Target, ADP ribosylation factor like GTPase 16 from Myotis myotis: MGPIWPSYYGNCRSLLFMIDASNPTQLSAACAQLLGLLSAEPLAEAQVLILFNKTDLSCYMTVEEMKSLIRLPDIIACAKQNITVADISARTGTGLTQVLRWLQDTHGAG

Starting nanobody: EVQLVESGGGLVQTGGSLRLSCTASGSISDYLIMGWYRQVPGTQYELVAGISNAGGPHYEDSVKGRFTISRDNAKNTLYLQMNSLKPEDTGMYYCAGVDEKGASASWGQGTQVTVSS

Co-folded model of the target and the binder:
């Protein structure tokens, strides 16, 4: 059994990847994991949602700086997958509707 | 591994009310975002309502004023109170959510709501 991140078996066409925006020290490792998942052949046609969570918390690096540091626009442009990015805060509700609609659009109908 | 289970569906007359419940195998408070969706077979899922851990609810225009989404952490349950039901509200209703600690989304199996004329 591989990593548990694509743990919705039967839903292997959808991948949700969360990045803690309050903790930039994890950013390099998160980026390496993301690139690995995007390069995996079984996931080549997956719909991907990248979530920057906890965007309301104070941090020495902004979400936009994090995106620039990992070169997120280049990752998206070069990926085979359709990638959506959402910046969310559960505490303030920012990004709520975007996530809800992504779930709506990507859930495989039976 | 978190399972969501819906209940409370049934047959009801136009103008009637139902309350749907969604329980989680873990703690409902671990969900960053939860929502209710509905589907008539052969069609796309329609978002009905959503709620975040601390933010206010979101409702689609077709149900605003008639439906109320709420969380009760003490009962570990997400609710959808549906009032003034119409035949066009008929469908299979699903609970879904994004776990705060996991990088995954969960969907329930659905509960049928049928509104007769």
């Amino acid at each position: 059994m591989g990593p548990i991140w694509p743990s919705y078996y039967g839903n292997c066409r959808s991948l949700l990847f969360m990045i803690d925006a309050s903790n930039p020290t994890q950013l390099s490792a998160a980026c390496a994991q993301l690139l690995g998942l995007l390069s995996a052949e079984p996931l080549a046609e997956a719909q991907v949602l990248i979530l920057f969570n906890k965007t309301d918390l104070s941090c020495y690096m902004t979400v936009e700086e994090m995106k620039s540091l990992i070169r997120l626009p280049d990752i998206i442009a070069c990926a085979k997958q359709n990638i959506t990015v959402a910046d969310i805060s559960a505490r303030t509700g920012t990004g709520l509707t975007q996530v809800l609609r992504w779930l709506q659009d990507t859930h495989g109908a039976g | 591994e978190v399972q969501l289970v819906e209940s409370g569906g049934g047959l009801v007359q136009t103008g009637g009310s139902l309350r749907l419940s969604c329980t989680a195998s873990g703690s409902i408070s671990d969900y960053l975002i939860m929502g209710w969706y509905r589907q008539v077979p052969g069609t796309q899922y329609e978002l009905v309502a959503g709620i975040s851990n601390a933010g206010g609810p979101h409702y689609e225009d077709s149900v605003k004023g008639r439906f109320t989404i709420s969380r009760d952490n003490a009962k570990n349950t997400l609710y959808l109170q549906m009032n003034s039901l119409k035949p066009e509200d008929t469908g299979m209703y699903y609970c879904a959510g994004v776990d705060e600690k996991g990088a995954s989304a969960s969907w329930g199996q659905g509960t049928q709501v049928t509104v007769s004329s």

The site spanned a target helix from Leu96 to Gln104, strand residues including Leu16, Met18 and Ile88, and a loop from Ala90 to Gly93. The binder began with Ile33 and its framework against the helix, CDR2 beside the loop, and CDR3 on Leu16. Numbering is sequential along each chain, rather than by an antibody scheme. All structures and outcomes were computed, not measured.

## Step 1: positions 32, 55 and 102

With Leu32→Tyr, Gly55→Tyr and Gly102→Ser included, the binder was predicted to underperform the starting design. Tyr32 left target Ile88 and Ala90 for Met18 and Leu51, while Ser102 reached target Tyr8. Tyr55 lay against target Ile88 to Ala90, but binder positions 52 and 55 lost their hydrogen bonds to Ala90's backbone. The added packing may not have repaid that loss.

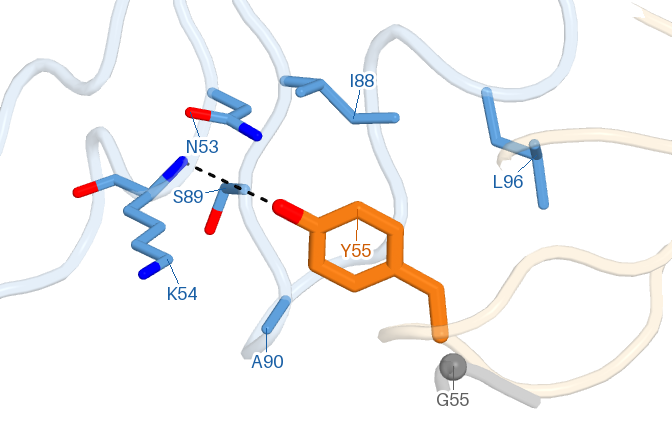
Gly55→Tyr near target Ile88, Ser89 and Ala90, with the old binder laid onto the new pose (old side chain gray, new one orange, target residues blue). These views use one predicted model apiece and draw its polar contacts as dashes; only those that persist from model to model count as bonds in the text.

## Step 2: position 35

Gly35→Tyr amounted to a large downgrade in predicted binding. This CDR1 glycine had just grazed target Leu100, and the variant could not be placed reliably on the target. Probably there was no room for a ring so close to the helix.

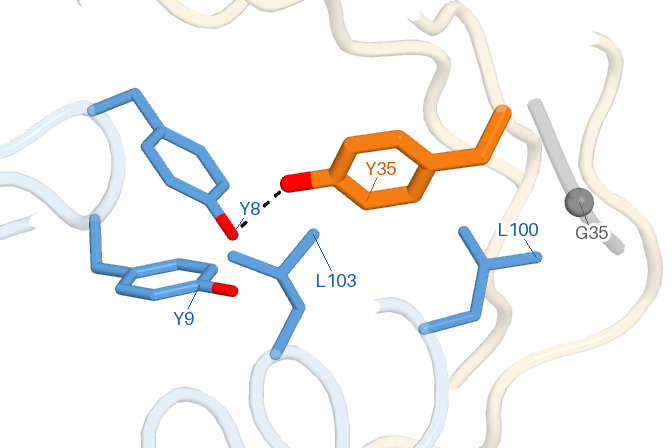
Gly35→Tyr with target Tyr8, Tyr9, Leu100 and Leu103.

## Step 3: positions 50, 51 and 53

The model suggested that Gly50→Ser, Ile51→Leu and Asn53→Gln left affinity lower than before. Gln53 packed on target Ala90, but Ser50 only brushed target Leu100 and Leu51 drifted off target Leu96. Binder Ser52 lost its hydrogen bond and Ile33 lost target Val99, hinting that these CDR2 mutations had unsettled their neighbours.

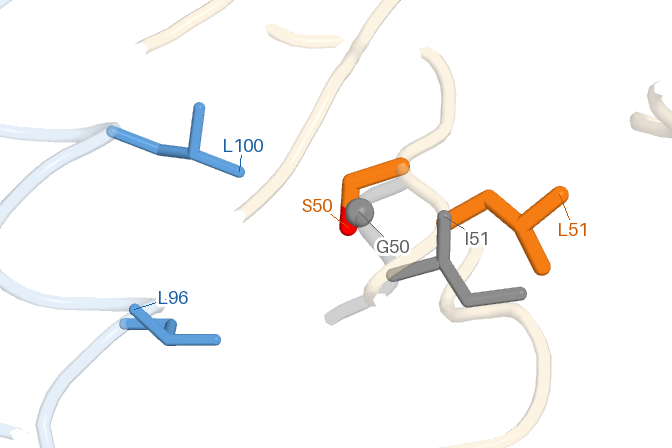
Gly50→Ser and Ile51→Leu with target Leu96 and Leu100.

## Step 4: positions 50, 102 and 105

Gly50→Thr, Gly102→Ala and Ala105→Pro rendered the binder far less potent in predicted binding. Thr50 hydrogen-bonded to target Thr97 and packed on Leu100, Pro105 packed on target Leu103, and Ala102 skimmed target Leu16. However, the pose shifted, breaking contacts with target Ile88, Ala90 and Val99. The local gains apparently cost the wider fit.

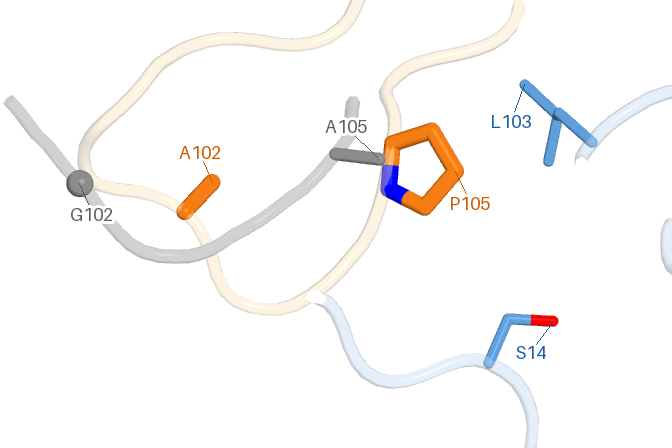
Ala105→Pro and Gly102→Ala with target Ser14 and Leu103.

## Step 5: position 52

As long as Ser52→Ala was included, the binder was expected to outbind the starting design. The serine's hydrogen bond to the backbone of target Ala90 gave way to packing on that residue. Binder Asn53 gained a backbone hydrogen bond to Ala90 as Gly55 lost one, and Leu32 moved from target Ile88 to Met18. Nonpolar contact here seemed to seat CDR2 better. This design became the incumbent.

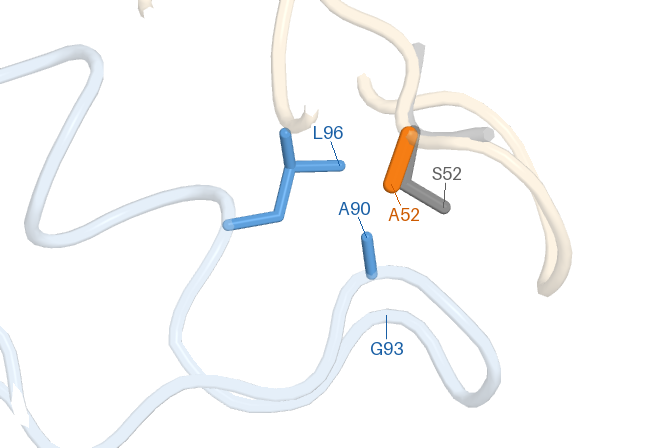
Ser52→Ala with target Ala90, Gly93 and Leu96.

## Step 6: positions 32, 51 and 54

Leu32→Tyr, Ile51→Leu and Ala54→Val together were a predicted downgrade to binding. Tyr32 added hydrogen bonds to target Asn53 and Ala90, while Leu51 stayed peripheral. Val54 kept its packing on target Arg91 but lost the backbone bond to Ala90, and binder Ala52 and Asn53 also let go of Ala90. Tyrosine's gains seemed not to compensate for a loosened CDR2.

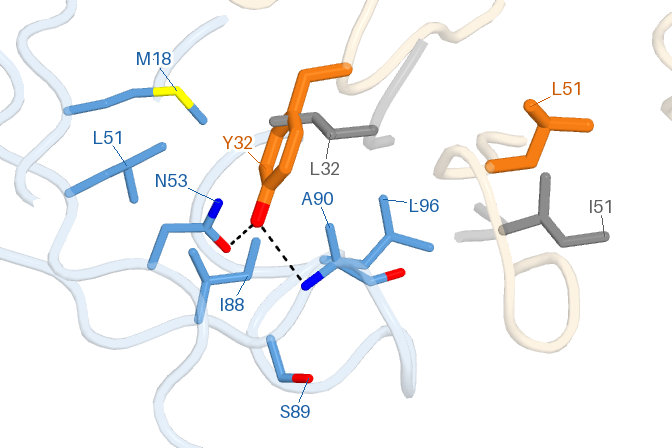
Leu32→Tyr and Ile51→Leu with target Met18, Asn53, Ile88, Ala90 and Leu96.

## Step 7: positions 51, 53 and 54

For Ile51→Leu, Asn53→Asp and Ala54→Val, the model suggested lower affinity than the incumbent's. Leu51 and Val54 preserved the old contacts, but Asp53 lacked asparagine's backbone bond to target Ala90. Over in CDR3, Ala103 lost its backbone bond to target Leu16 and Ala105 left target Leu103. Weaker anchoring of both loops was a plausible cause.

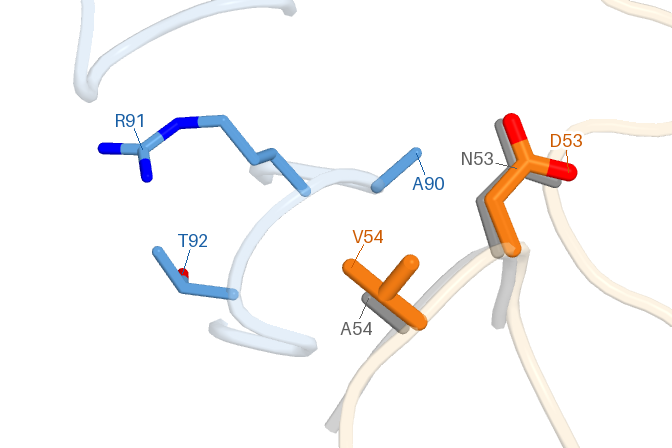
Ala54→Val and Asn53→Asp with target Ala90, Arg91 and Thr92.

## Step 8: positions 52, 55 and 98

Ala52→Met, Gly55→Asn and Val98→Tyr rendered the binder neither more nor less potent in the prediction. Met52 extended to target Gly93 and Leu96, Asn55 hydrogen-bonded to the target loop's backbone, and Tyr98 traded target Leu103 for Met18 and Leu51. Binder Leu32 lost its packing and Asn53 its backbone bond, so gains and losses may have cancelled. The incumbent stayed.

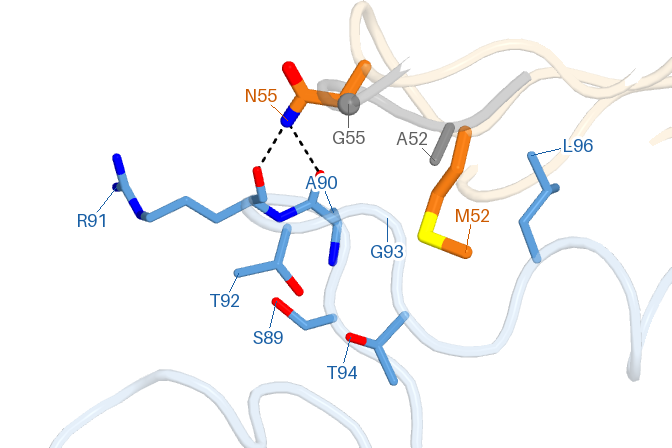
Ala52→Met and Gly55→Asn with target Ala90, Arg91, Gly93 and Leu96.

## Step 9: positions 50, 101 and 102

Carrying Gly50→Arg, Lys101→Gln and Gly102→Lys, the binder was predicted to fall far short of the incumbent. No trustworthy pose emerged. Gly50 had sat beside target Leu96 and Leu100, whereas the two CDR3 positions had made little contact. A long, charged side chain against those leucines was the likeliest problem, though it was not tested alone.

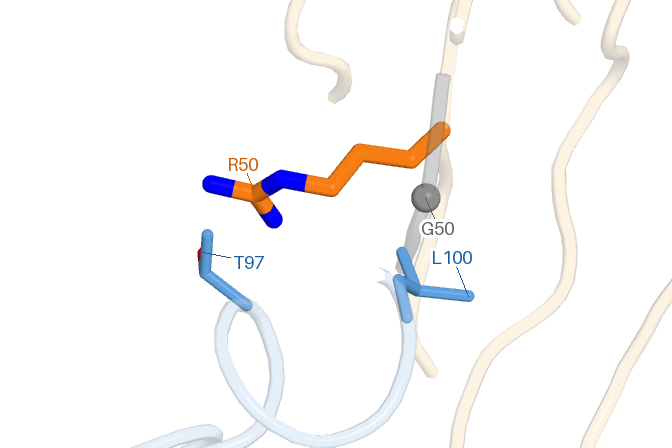
Gly50→Arg with target Thr97 and Leu100.

## Step 10: positions 56, 99 and 103

Gly56→Ala, Asp99→Leu and Ala103→Arg counted as an upgrade to predicted binding. Ala56 and Leu99 remained in faint contact with target Leu96 and Met18, respectively. Arg103 kept the backbone bond to target Leu16 and added packing on Leu15 and Phe17, which arginine's long hydrocarbon stem can supply. That was the clearest gain, although credit could not be separated. All three mutations entered the incumbent.

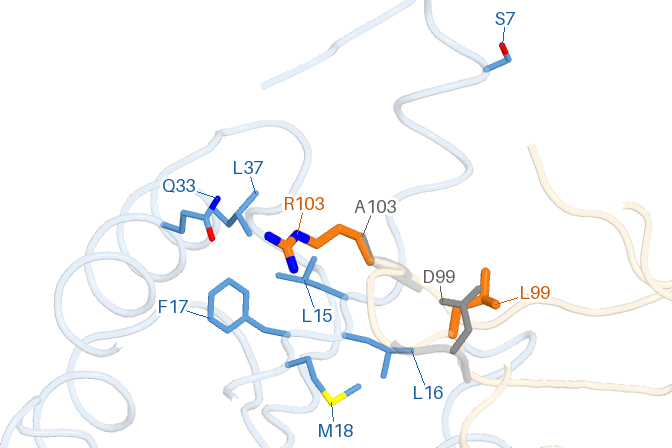
Ala103→Arg and Asp99→Leu with target Leu15, Leu16, Phe17 and Met18.

## Step 11: positions 50, 53 and 55

The model suggested that Gly50→Pro, Asn53→Ser and Gly55→Leu left affinity much lower. Pro50 packed on target Leu100 and Leu55 on Leu96, but Ser53 gave up the backbone bond to target Ala90. Binder contacts with target Met18, Val99 and Arg101 also went. Replacing two flexible glycines may have distorted CDR2.

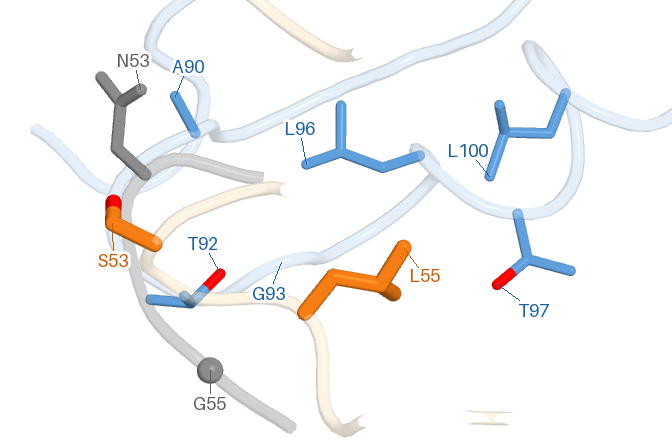
Gly55→Leu and Asn53→Ser with target Ala90, Thr92 and Leu96.

## Step 12: positions 32, 52 and 100

Leu32→Ile, Ala52→Val and Glu100→Leu made the binder less potent in predicted binding. Ile32 swapped target Met18 and Ala90 for Ile88, and Val52 added target Leu96. Leu100 could not keep glutamate's salt bridge to target Lys54, and binder Asn53 lost its bond to Ala90. The contacts did not single out a cause.

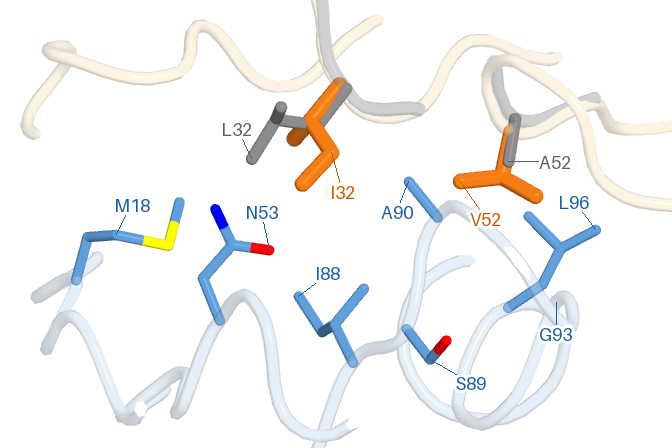
Leu32→Ile and Ala52→Val with target Met18, Ile88, Ala90 and Leu96.

## Step 13: position 100

With Glu100→Pro alone, the binder was expected to track the incumbent closely. The salt bridge to target Lys54 disappeared, and proline merely grazed target Met18. That ion pair therefore appeared dispensable, perhaps because water competes well for such charges. Proline was not adopted.

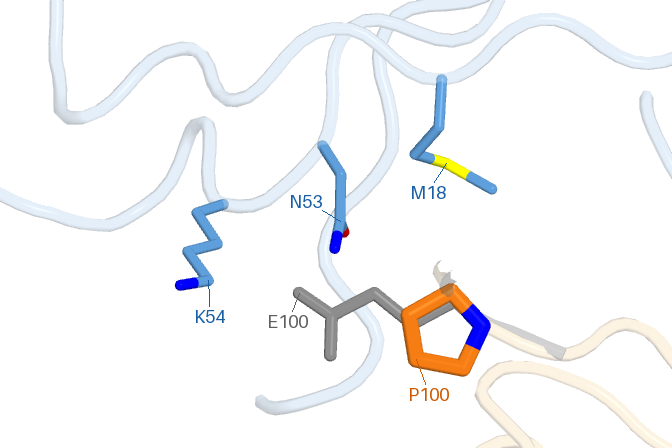
Glu100→Pro with target Met18, Asn53 and Lys54.

## Step 14: position 54

Ala54→Glu was a neutral mutation for predicted binding. Glutamate still packed on target Arg91 but formed no salt bridge with it, and the backbone bond to target Ala90 was lost. Merely placing opposite charges side by side seemed to bring nothing, and alanine remained.

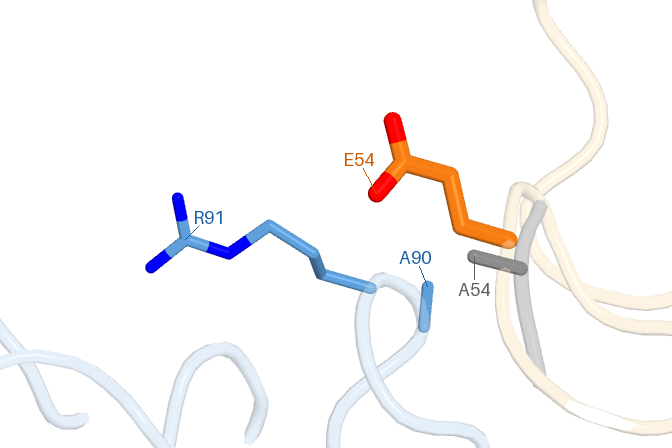
Ala54→Glu with target Ala90 and Arg91.

## Step 15: position 51

According to the model, Ile51→Ala left affinity about where it was. Both side chains had only marginal contact with target Leu96, so isoleucine's bulk probably contributed little to the interface. The incumbent was kept.

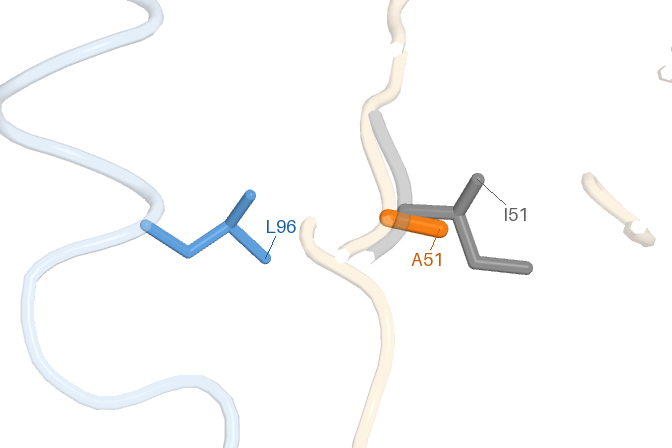
Ile51→Ala with target Leu96.

## Step 16: positions 35, 103 and 105

Gly35→Glu, Arg103→Pro and Ala105→Ser rendered the binder much less potent in the prediction. Its position on the target became uncertain. Glu35 would bring bulk and charge toward target Leu100, while Pro103 lacked both arginine's reach and a backbone NH for pairing with target Leu16. Either could have been responsible; Ser105 replaced only a glancing contact.

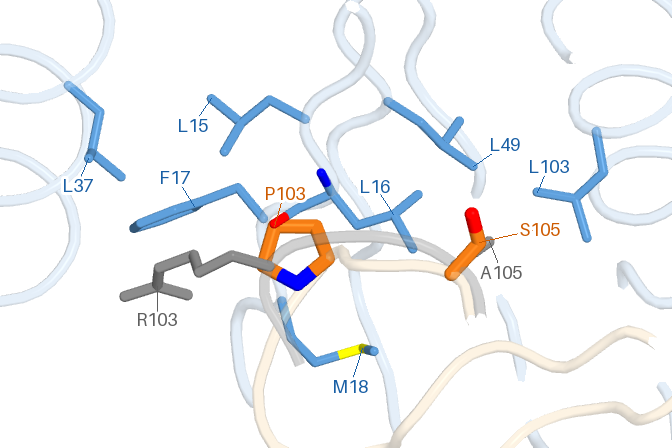
Arg103→Pro and Ala105→Ser near target Leu15, Leu16, Phe17 and Leu103, with the variant laid onto the earlier design's pose.

## Step 17: positions 52, 57 and 101

Once Ala52→Thr, Pro57→Thr and Lys101→Arg were included, the binder was predicted to outbind the incumbent. Thr52 hydrogen-bonded to the backbone of target Ala90 and packed on Ala90 and Leu96, although binder Asn53 lost its backbone bond. Thr57 brushed target Leu96, and Arg101 made no lasting contact. Threonine plausibly combined serine's hydroxyl with alanine's packing, but no variant isolated it. All three were carried forward.

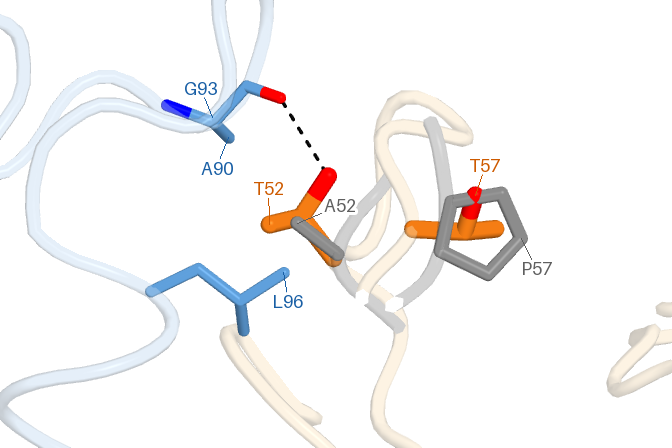
Ala52→Thr and Pro57→Thr with target Ala90, Gly93 and Leu96.

## Step 18: position 103

Arg103→Phe came out as neutral for predicted binding. The ring kept target Leu15 and Phe17, exchanged Leu37 for Trp5 and Tyr8, and preserved the backbone bond to Leu16. This suggested that nonpolar reach mattered here more than charge. Arginine stayed.

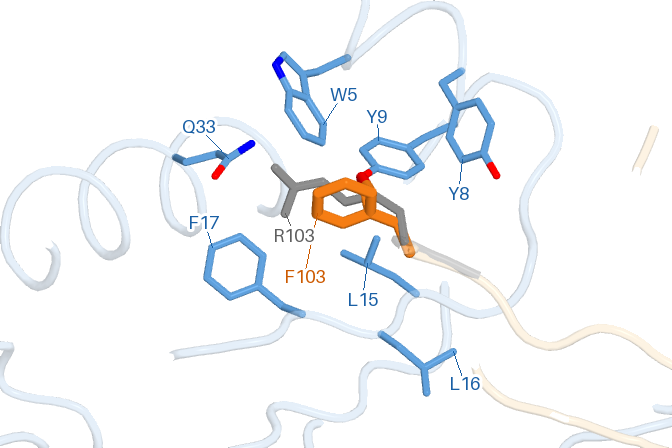
Arg103→Phe with target Trp5, Tyr8, Leu15, Leu16 and Phe17.

## Step 19: positions 54, 100 and 104

The model suggested that Ala54→Glu, Glu100→Pro and Ser104→Arg left affinity essentially unchanged. Glu54 retained packing on target Ala90 and Arg91, Pro100 lost a hydrogen bond to target Asn53, and Arg104 reached target Cys12. These positions seemed tolerant, and the incumbent stood.

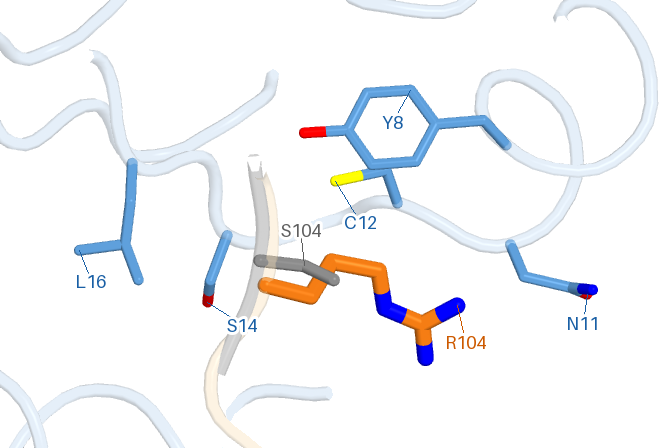
Ser104→Arg with target Cys12, Ser14 and Leu16.

## The resulting design

The best design came from step 17. It differed from the start by Ser52→Thr, Gly56→Ala, Pro57→Thr, Asp99→Leu, Lys101→Arg and Ala103→Arg, and was predicted to bind far better, with a confidently modelled interface.

Its sequence: EVQLVESGGGLVQTGGSLRLSCTASGSISDYLIMGWYRQVPGTQYELVAGITNAGATHYEDSVKGRFTISRDNAKNTLYLQMNSLKPEDTGMYYCAGVLERGRSASWGQGTQVTVSS

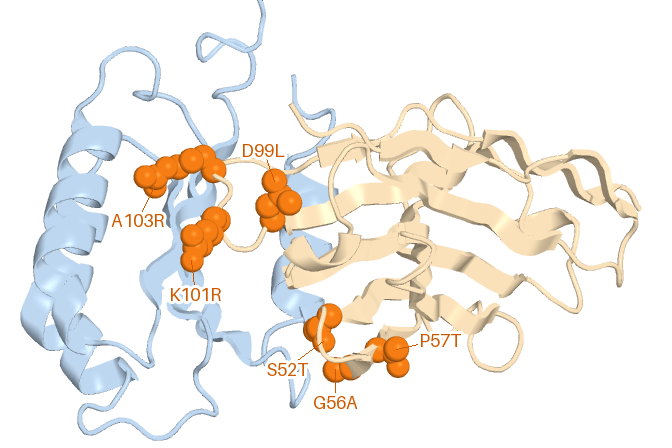
The whole final complex, with the target pale blue, the binder pale orange and side chains that differ from the start as orange spheres.

## What the predictions favored

The favored designs covered target Leu96, Leu100 and Leu103 with nonpolar and aromatic side chains, including binder Ile33, Tyr37, Leu47, Val98 and Trp107. Binder Tyr45 hydrogen-bonded to target Gln104 and His107, and Glu60 paired with target Arg101. Of these binder residues, only Val98 was varied, so their roles were inferred from the structures.

At target Ala90, the predictions favored a compact residue at binder position 52 that could pack, best of all threonine with its added hydrogen bond. At the target strand, they favored a large side chain at binder position 103, arginine or phenylalanine, lying on Leu15 and Phe17 with its backbone bonded to Leu16. Binder positions 51, 54 and 100 accepted alanine, glutamate and proline, respectively, without benefit.

The main thing to avoid was replacing binder Gly35 or Gly50 beside the target helix. Every such variant had weaker predicted binding, though only Gly35→Tyr was tried alone. Combinations containing Leu32→Tyr, Ile51→Leu or a replacement for binder Asn53 were also disfavored, and new contacts did not pay when CDR2 lost its hold on the target loop.